The target was a DUF2378 family protein from Myxococcaceae.

Target sequence: MRDERVIFSSSVDSLYRKVLAPSLTPELVDRLRARGMNLHAPLLAAYPLAVWVDCLADTARTLHPDQPVEQGRRLMGRRMVEGYAQTLVGGAVLTLARVVGPMRSLERMQHNFRSGNNYTETRLTVLGPAQADLWFNEPEALEGFVDGVLEEGMLRVGVQGFTLHRTRHSPDSATYHLQWADRSA

Starting binder: MTKEEIKAMEAWLEREYAKIMKKAFKGIELHANKEYEAAYKLIDELHDLLVIYQMIVNAFELAK

Predicted starting complex, target first:
């Protein structure tokens, strides 16, 4: 059965065009093109998830060669949010997220991710005013990337003392145990 | 799509974004005035509109 999960051009633009472009070597760009992600041409509207997975791994290994690939993907996840903040939609989303605060922003996480892909599902379980479990149907091959997205996103929402711990349940299922400093002042 | 149809759609998308952001400013203003329930309701709706806006952009890119 054909895998129908895709990453939209907006995600490729946010990560690769907005922030990583100065860091890409010609060799990496050639490798990404061979995978199906040609950054020297107009972006495709969508890319198969398998292409995205392979490209992120290649990029992580190139940009962070002394790190485990999971850690490289985590750093790239932070960069993704940096790039997202530079887009019209992303800038608006992050501005509104700061107003409503971290917990309400987590309630909308599925919608945020679905603006950049067609497959992400989440389920939030509130455990306290500054503590939650956030389940994702996250592919194991992307481990680390969502960690980085959550870290940078919560920083830009304005939280302090943010921590996360990932528990993987299956190749396509993980829960993030989230805590941050209470914003009572 | 023709070059002219692309330009028209881009212009329309710019206008729709401006409408969304006008409402976003209102939501921020409500929050600043401590009208929290109204602010959160409006901002939640705007978040949904921004996701829909991105989906329309994605569809436009497919049709181009």
């Amino acid at each position: 059965m054909r895998d129908e999960r895709v990453i939209f051009s907006s995600s490729v633009d946010s990560l690769y065009r907005k922030v990583l472009a100065p860091s890409l070597t010609p060799e990496l760009v050639d490798r990404l093109r061979a995978r199906g992600m040609n950054l020297h041409a107009p972006l495709l509207a969508a890319y198969p998830l398998a292409v995205w997975v392979d490209c992120l791994a290649d990029t992580a290994r190139t940009l962070h060669p002394d790190q485990p690939v999971e850690q490289g993907r985590r750093l790239m996840g932070r960069r993704m949010v940096e790039g997202y903040a530079q887009t019209l939609v992303g800038g608006a989303v992050l501005t509104l997220a700061r107003v409503v605060g971290p917990m309400r922003s987590l309630e909308r996480m599925q919608h945020n991710f679905r603006s950049g892909n067609n497959y992400t599902e989440t389920r939030l379980t509130v455990l306290g005013p500054a503590q939650a479990d956030l389940w994702f149907n996250e592919p194991e091959a992307l481990e680390g990337f969502v960690d980085g997205v959550l870290e940078e996103g919560m920083l830009r929402v304005g939280v302090q003392g943010f921590t996360l711990h990932r528990t993987r349940h299956s190749p396509d299922s993980a829960t993030y145990h989230l805590q941050w400093a209470d914003r009572s002042a | 799509m023709t070059k002219e149809e692309i330009k028209a759609m881009e212009a329309w998308l710019e206008r729709e974004y401006a409408k969304i952001m006008k409402k976003a400013f209102k939501g921020i203003e409500l929050h600043a005035n401590k009208e929290y329930e109204a602010a959160y309701k409006l901002i939640d709706e705007l978040h949904d509109l921004l996701v829909i806006y991105q989906m329309i952009v994605n569809a436009f890119e497919l049709a181009k």

Every structure and outcome here reflects a computational model's view of the interface, not a laboratory measurement.

## H31→A

H31→A, in the binder's first helix, had a large negative predicted effect against the starting design, which remained the reference. Histidine had rested against target V99 and hydrogen-bonded to its backbone. Alanine's side chain cannot form that bond, a plausible reason for the loss, although the variant could not be placed reliably on the target.

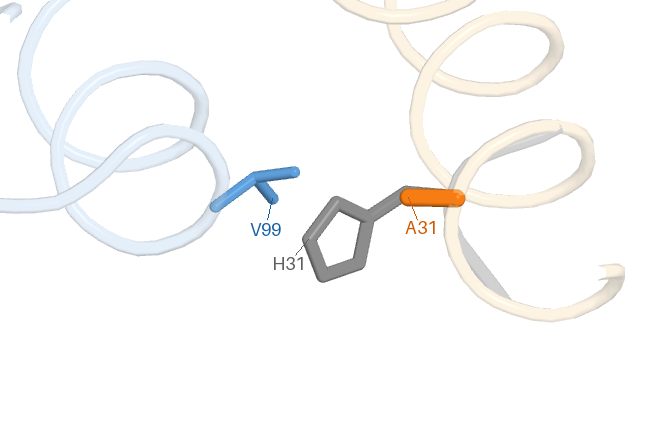
H31→A overlaid on the earlier design's pose near target V99, with the old side chain gray, the new one orange and the target blue. Throughout, dashed lines are the polar contacts of just the one model drawn; the discussion ignores those that don't recur across predictions.

## L50→K

Predicted affinity decreased sharply with L50→K, in the binder's second helix. Leucine had occupied a hydrophobic patch formed by target V89, A92 and V93. The variant's binding geometry was uncertain, but burying a charge among these side chains would probably be costly.

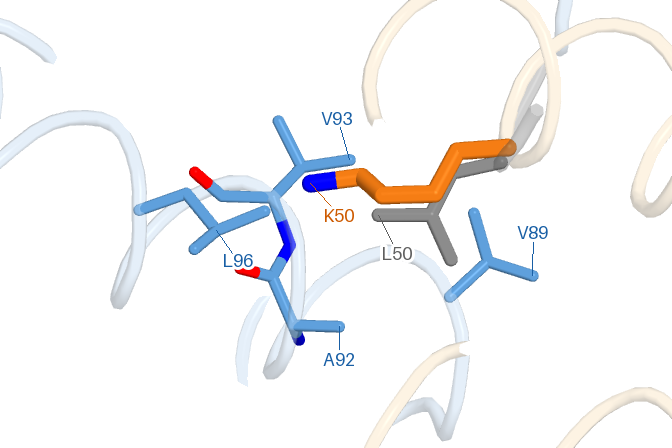
L50→K overlaid on the earlier design's pose, with target V89, A92, V93 and L96.

## Y40→V

For Y40→V in helix 2, the predicted effect was negative. Tyrosine had lain against target V100 and R104, which the shorter valine hardly reached. A new hydrogen bond from binder N58 to the backbone of target S115 apparently did not compensate.

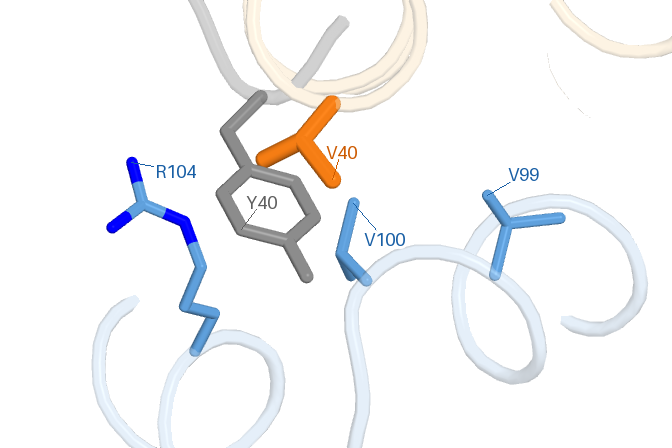
Y40→V beside target V99, V100 and R104.

## H47→M

H47→M in helix 2 greatly increased predicted affinity, and this variant became the reference. Histidine had contacted target V93 and R108 and hydrogen-bonded to N112. Methionine gave up that bond and settled against target L96 and R108. In this background, a flexible nonpolar chain may have fitted better between the leucine and the arginine's aliphatic stem.

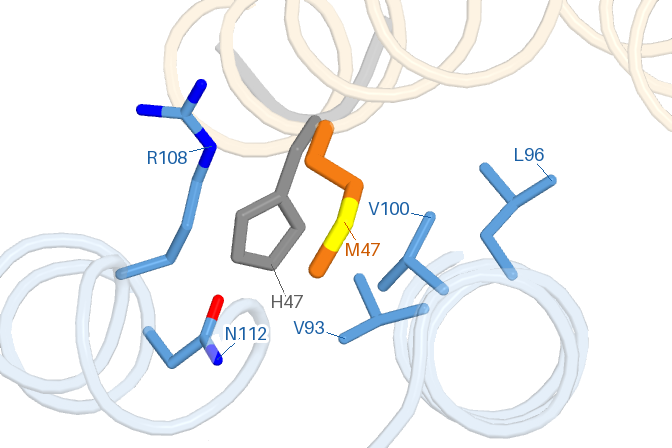
H47→M among target V93, L96, V100, R108 and N112.

## Y17→H

The predicted effect of Y17→H in helix 1 was strongly negative. Both side chains touched target L88 and hydrogen-bonded to its backbone, so the contacts did not explain the difference. The smaller, more polar ring may have covered the leucine less well.

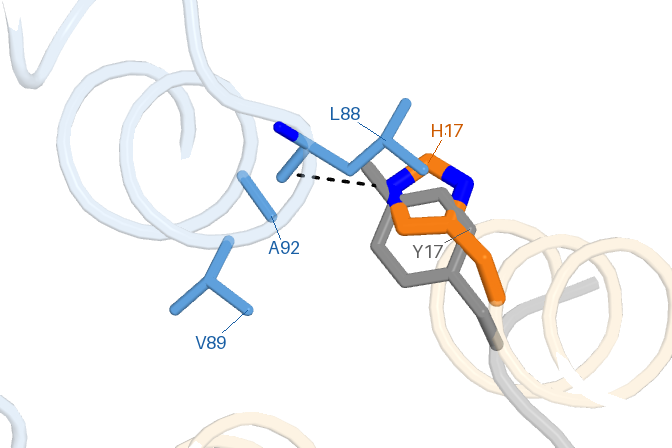
Y17→H near target L88, V89 and A92.

## L50→Y

With L50→Y, predicted affinity decreased steeply. In this reference, leucine contacted target A92 and V93; tyrosine kept those contacts and also reached L96. Its bulk and hydroxyl may have suited the patch poorly. Together with the lysine variant, this suggested a preference for a medium-sized nonpolar residue.

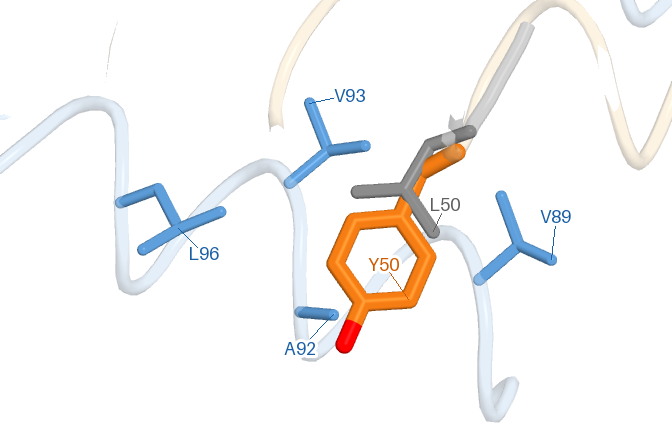
L50→Y against target V89, A92, V93 and L96.

## I43→Y

I43→Y in helix 2 brought a large decrease in predicted affinity. Isoleucine had nestled among target L96, V99 and V100. Tyrosine may have been too large for this hydrophobic cluster, though the model found no dependable placement for the variant.

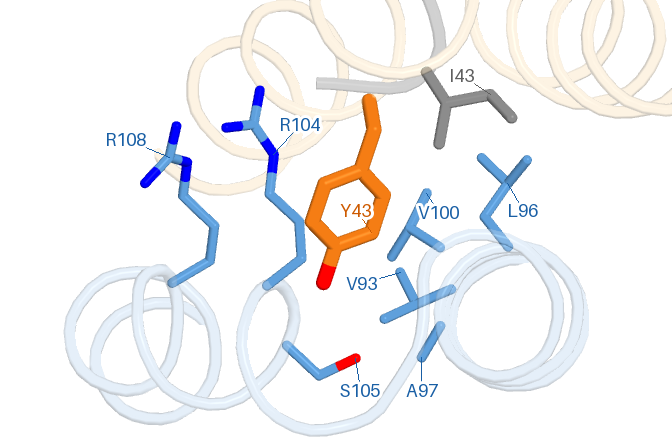
I43→Y with nearby target residues, including L96, V100, R104 and R108.

## L46→S

L46→S in helix 2 had a positive predicted effect and joined M47 in the reference. Leucine and serine both only grazed target L96, while binder D44 lost its salt bridge to target R108. These contacts did not account for the gain.

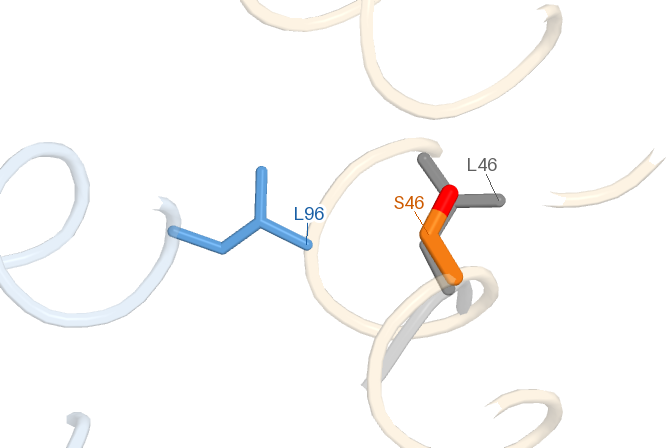
L46→S beside target L96.

## M47→V

Predicted affinity was essentially unchanged by M47→V, so the reference kept methionine. Valine retained the contacts with target L96 and R108 but not V100, and binder D44 came into contact with target R108. A smaller nonpolar side chain seemed sufficient here.

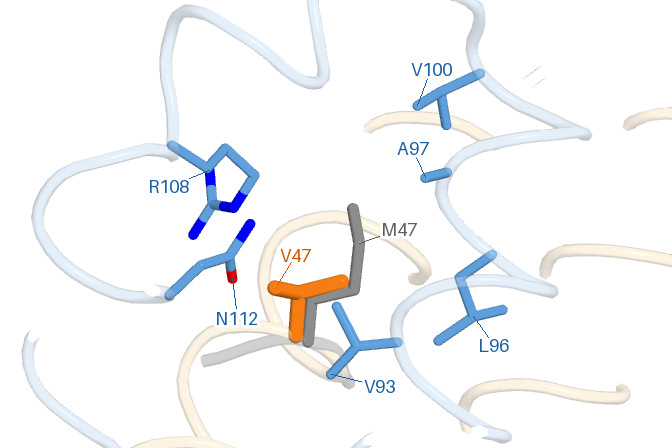
M47→V among target residues including L96, V100, R108 and N112.

## L62→A

L62→A, near the end of helix 2, increased predicted affinity and was carried forward with S46 and M47. Alanine touched target A45 just as leucine had, and binder Q54 gained a contact with target S10. The smaller side chain may have let this end of the helix sit closer.

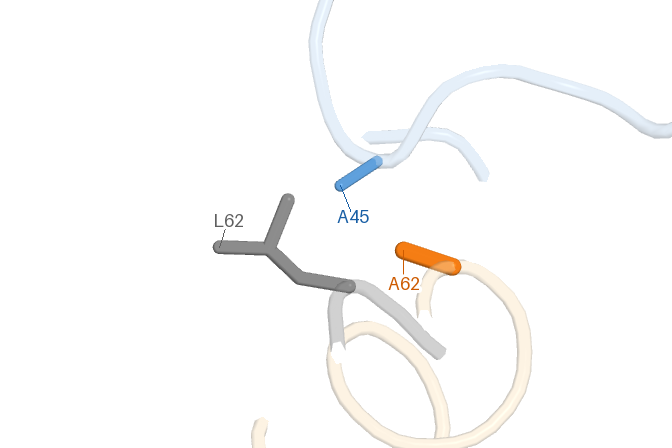
L62→A next to target A45.

## V51→I

The predicted effect of V51→I in helix 2 was neutral, and valine stayed. Both residues lay against target H111 and S115, so the extra carbon found no new partner.

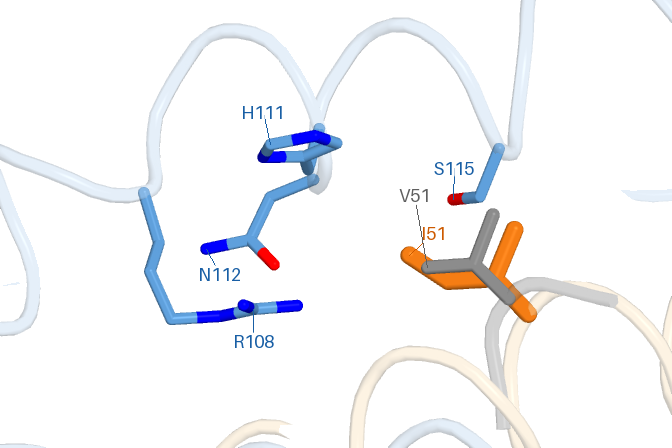
V51→I with target R108, H111, N112 and S115.

## D48→P

D48→P, midway along helix 2, had a strongly negative predicted effect. Aspartate had formed a salt bridge with target R108, whereas proline made no lasting contact. Binder D44 regained its bridge to that arginine, but binder L50 lost contact with target V89. Besides removing a charge, proline probably distorted the helix, since it cannot donate a backbone hydrogen bond.

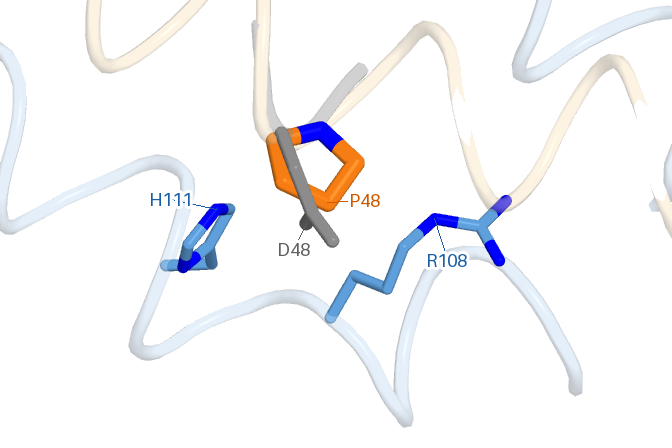
D48→P near target R108 and H111.

## I28→M

I28→M in helix 1 left predicted affinity about level and was not kept. Isoleucine touched target L96 in this reference, while methionine spread across T95, L96 and V99. The cost of ordering a more flexible chain may have offset the wider coverage.

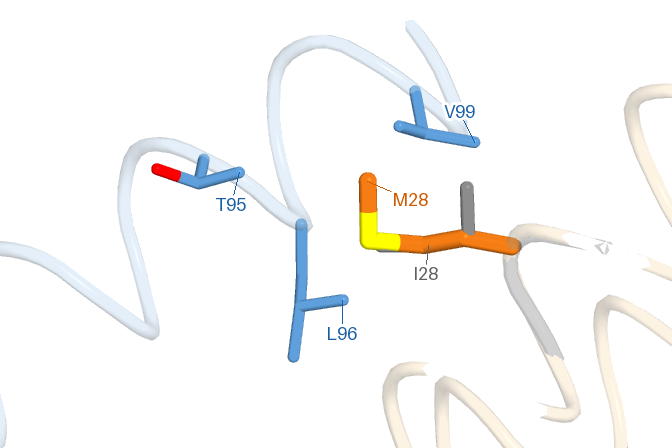
I28→M against target T95, L96 and V99.

## M47→H

Predicted affinity increased with M47→H, which restored the starting residue and gave a new reference. Methionine had contacted target L96 and R108. Histidine lay against target V93 and R108 and hydrogen-bonded to R108 and N112. Binder D44 also recovered its salt bridge, backbone hydrogen bond and close contact with target R108.

This polar network may explain the gain, yet methionine had been strongly preferred when the binder carried L46 and L62. The preference may therefore depend on S46, A62 or both, or partly reflect variability in the predictions.

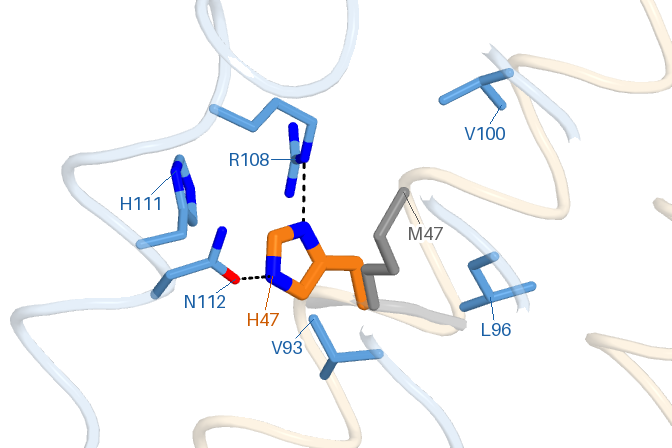
M47→H among target V93, L96, V100, R108, H111 and N112.

## A59→E

A59→E, late in helix 2, made no appreciable difference to predicted affinity, and the reference stood. Alanine had no consistent target partner, and glutamate merely brushed target A45, as expected of a position at the rim.

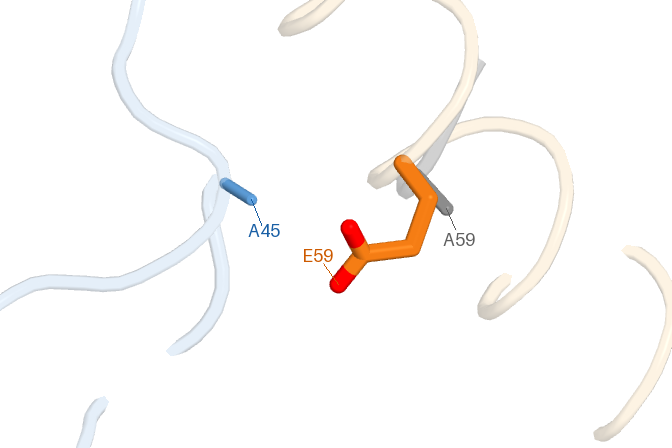
A59→E near target A45.

## Y17→W

With Y17→W, predicted affinity held roughly steady, and tyrosine was retained. Tryptophan lost the hydrogen bond to the backbone of target L88 but covered V89 and A92 as well as L88. Broader nonpolar contact may have replaced the bond. Alongside the histidine variant, this pointed to a preference for a large aromatic side chain.

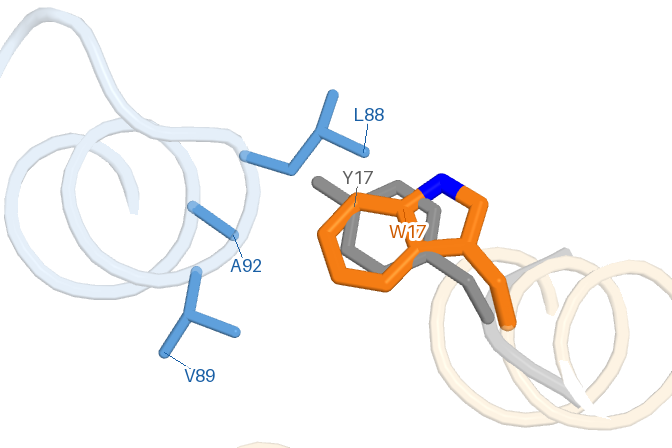
Y17→W beside target L88, V89 and A92.

## H47→Q

The predicted effect of H47→Q was negative, so histidine remained. Glutamine still touched and hydrogen-bonded to target R108, but it exchanged target V93 for L96 and lost the bond to N112. The flexible amide apparently reproduced only part of what the ring provided.

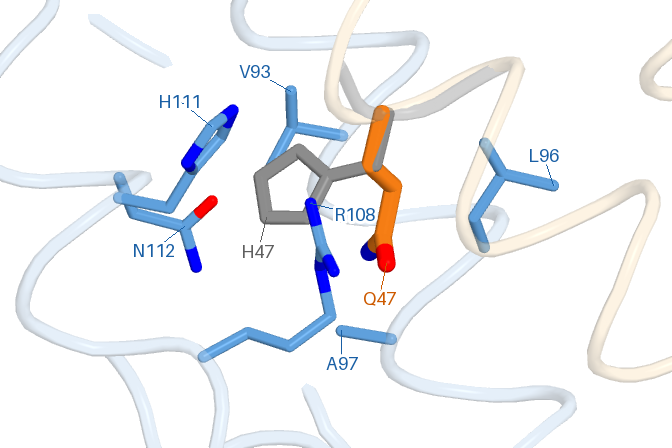
H47→Q with target residues including V93, L96, R108 and N112.

## The best design and the target's preferences

The best design differed from the start by L46→S/L62→A. Its predicted affinity was much higher, and its interface was modelled with confidence.

Final binder: MTKEEIKAMEAWLEREYAKIMKKAFKGIELHANKEYEAAYKLIDESHDLLVIYQMIVNAFEAAK

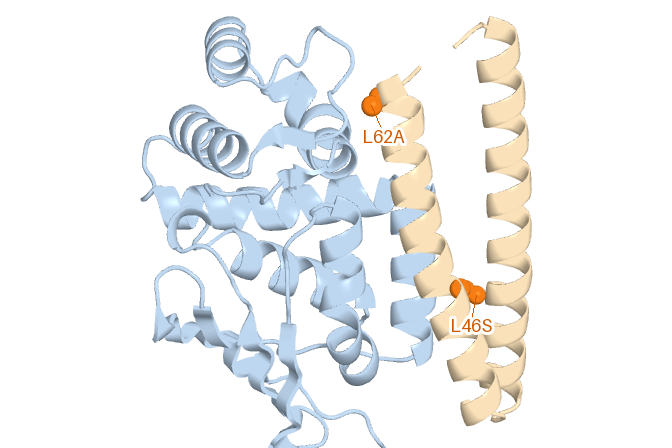
The final complex, with the target pale blue, the binder pale orange and the side chains changed by L46→S/L62→A as orange spheres.

The predictions favored nonpolar cover for the target's helical surface from L88 to V100. On binder helix 1, this meant a large aromatic at 17, isoleucine or methionine at 28, and H31 to bond with the backbone of target V99. On helix 2, it meant medium-sized aliphatic residues at 43 and 50, and the reach of tyrosine at 40.

Around target R104, R108, H111 and N112, the favored design was polar. Binder D44 and D48 supplied salt bridges, although D44 was never varied and D48 was replaced only by proline. Binder H47 supplied hydrogen bonds, but its advantage over methionine appeared only in the later background. Small residues were preferred to leucine at binder positions 46 and 62, while larger ones at 51 and 59 added nothing.

The predictions argued against shrinking binder positions 17, 31 or 40, placing tyrosine at 43 or 50, putting lysine into the hydrophobic patch at 50, and interrupting helix 2 with proline.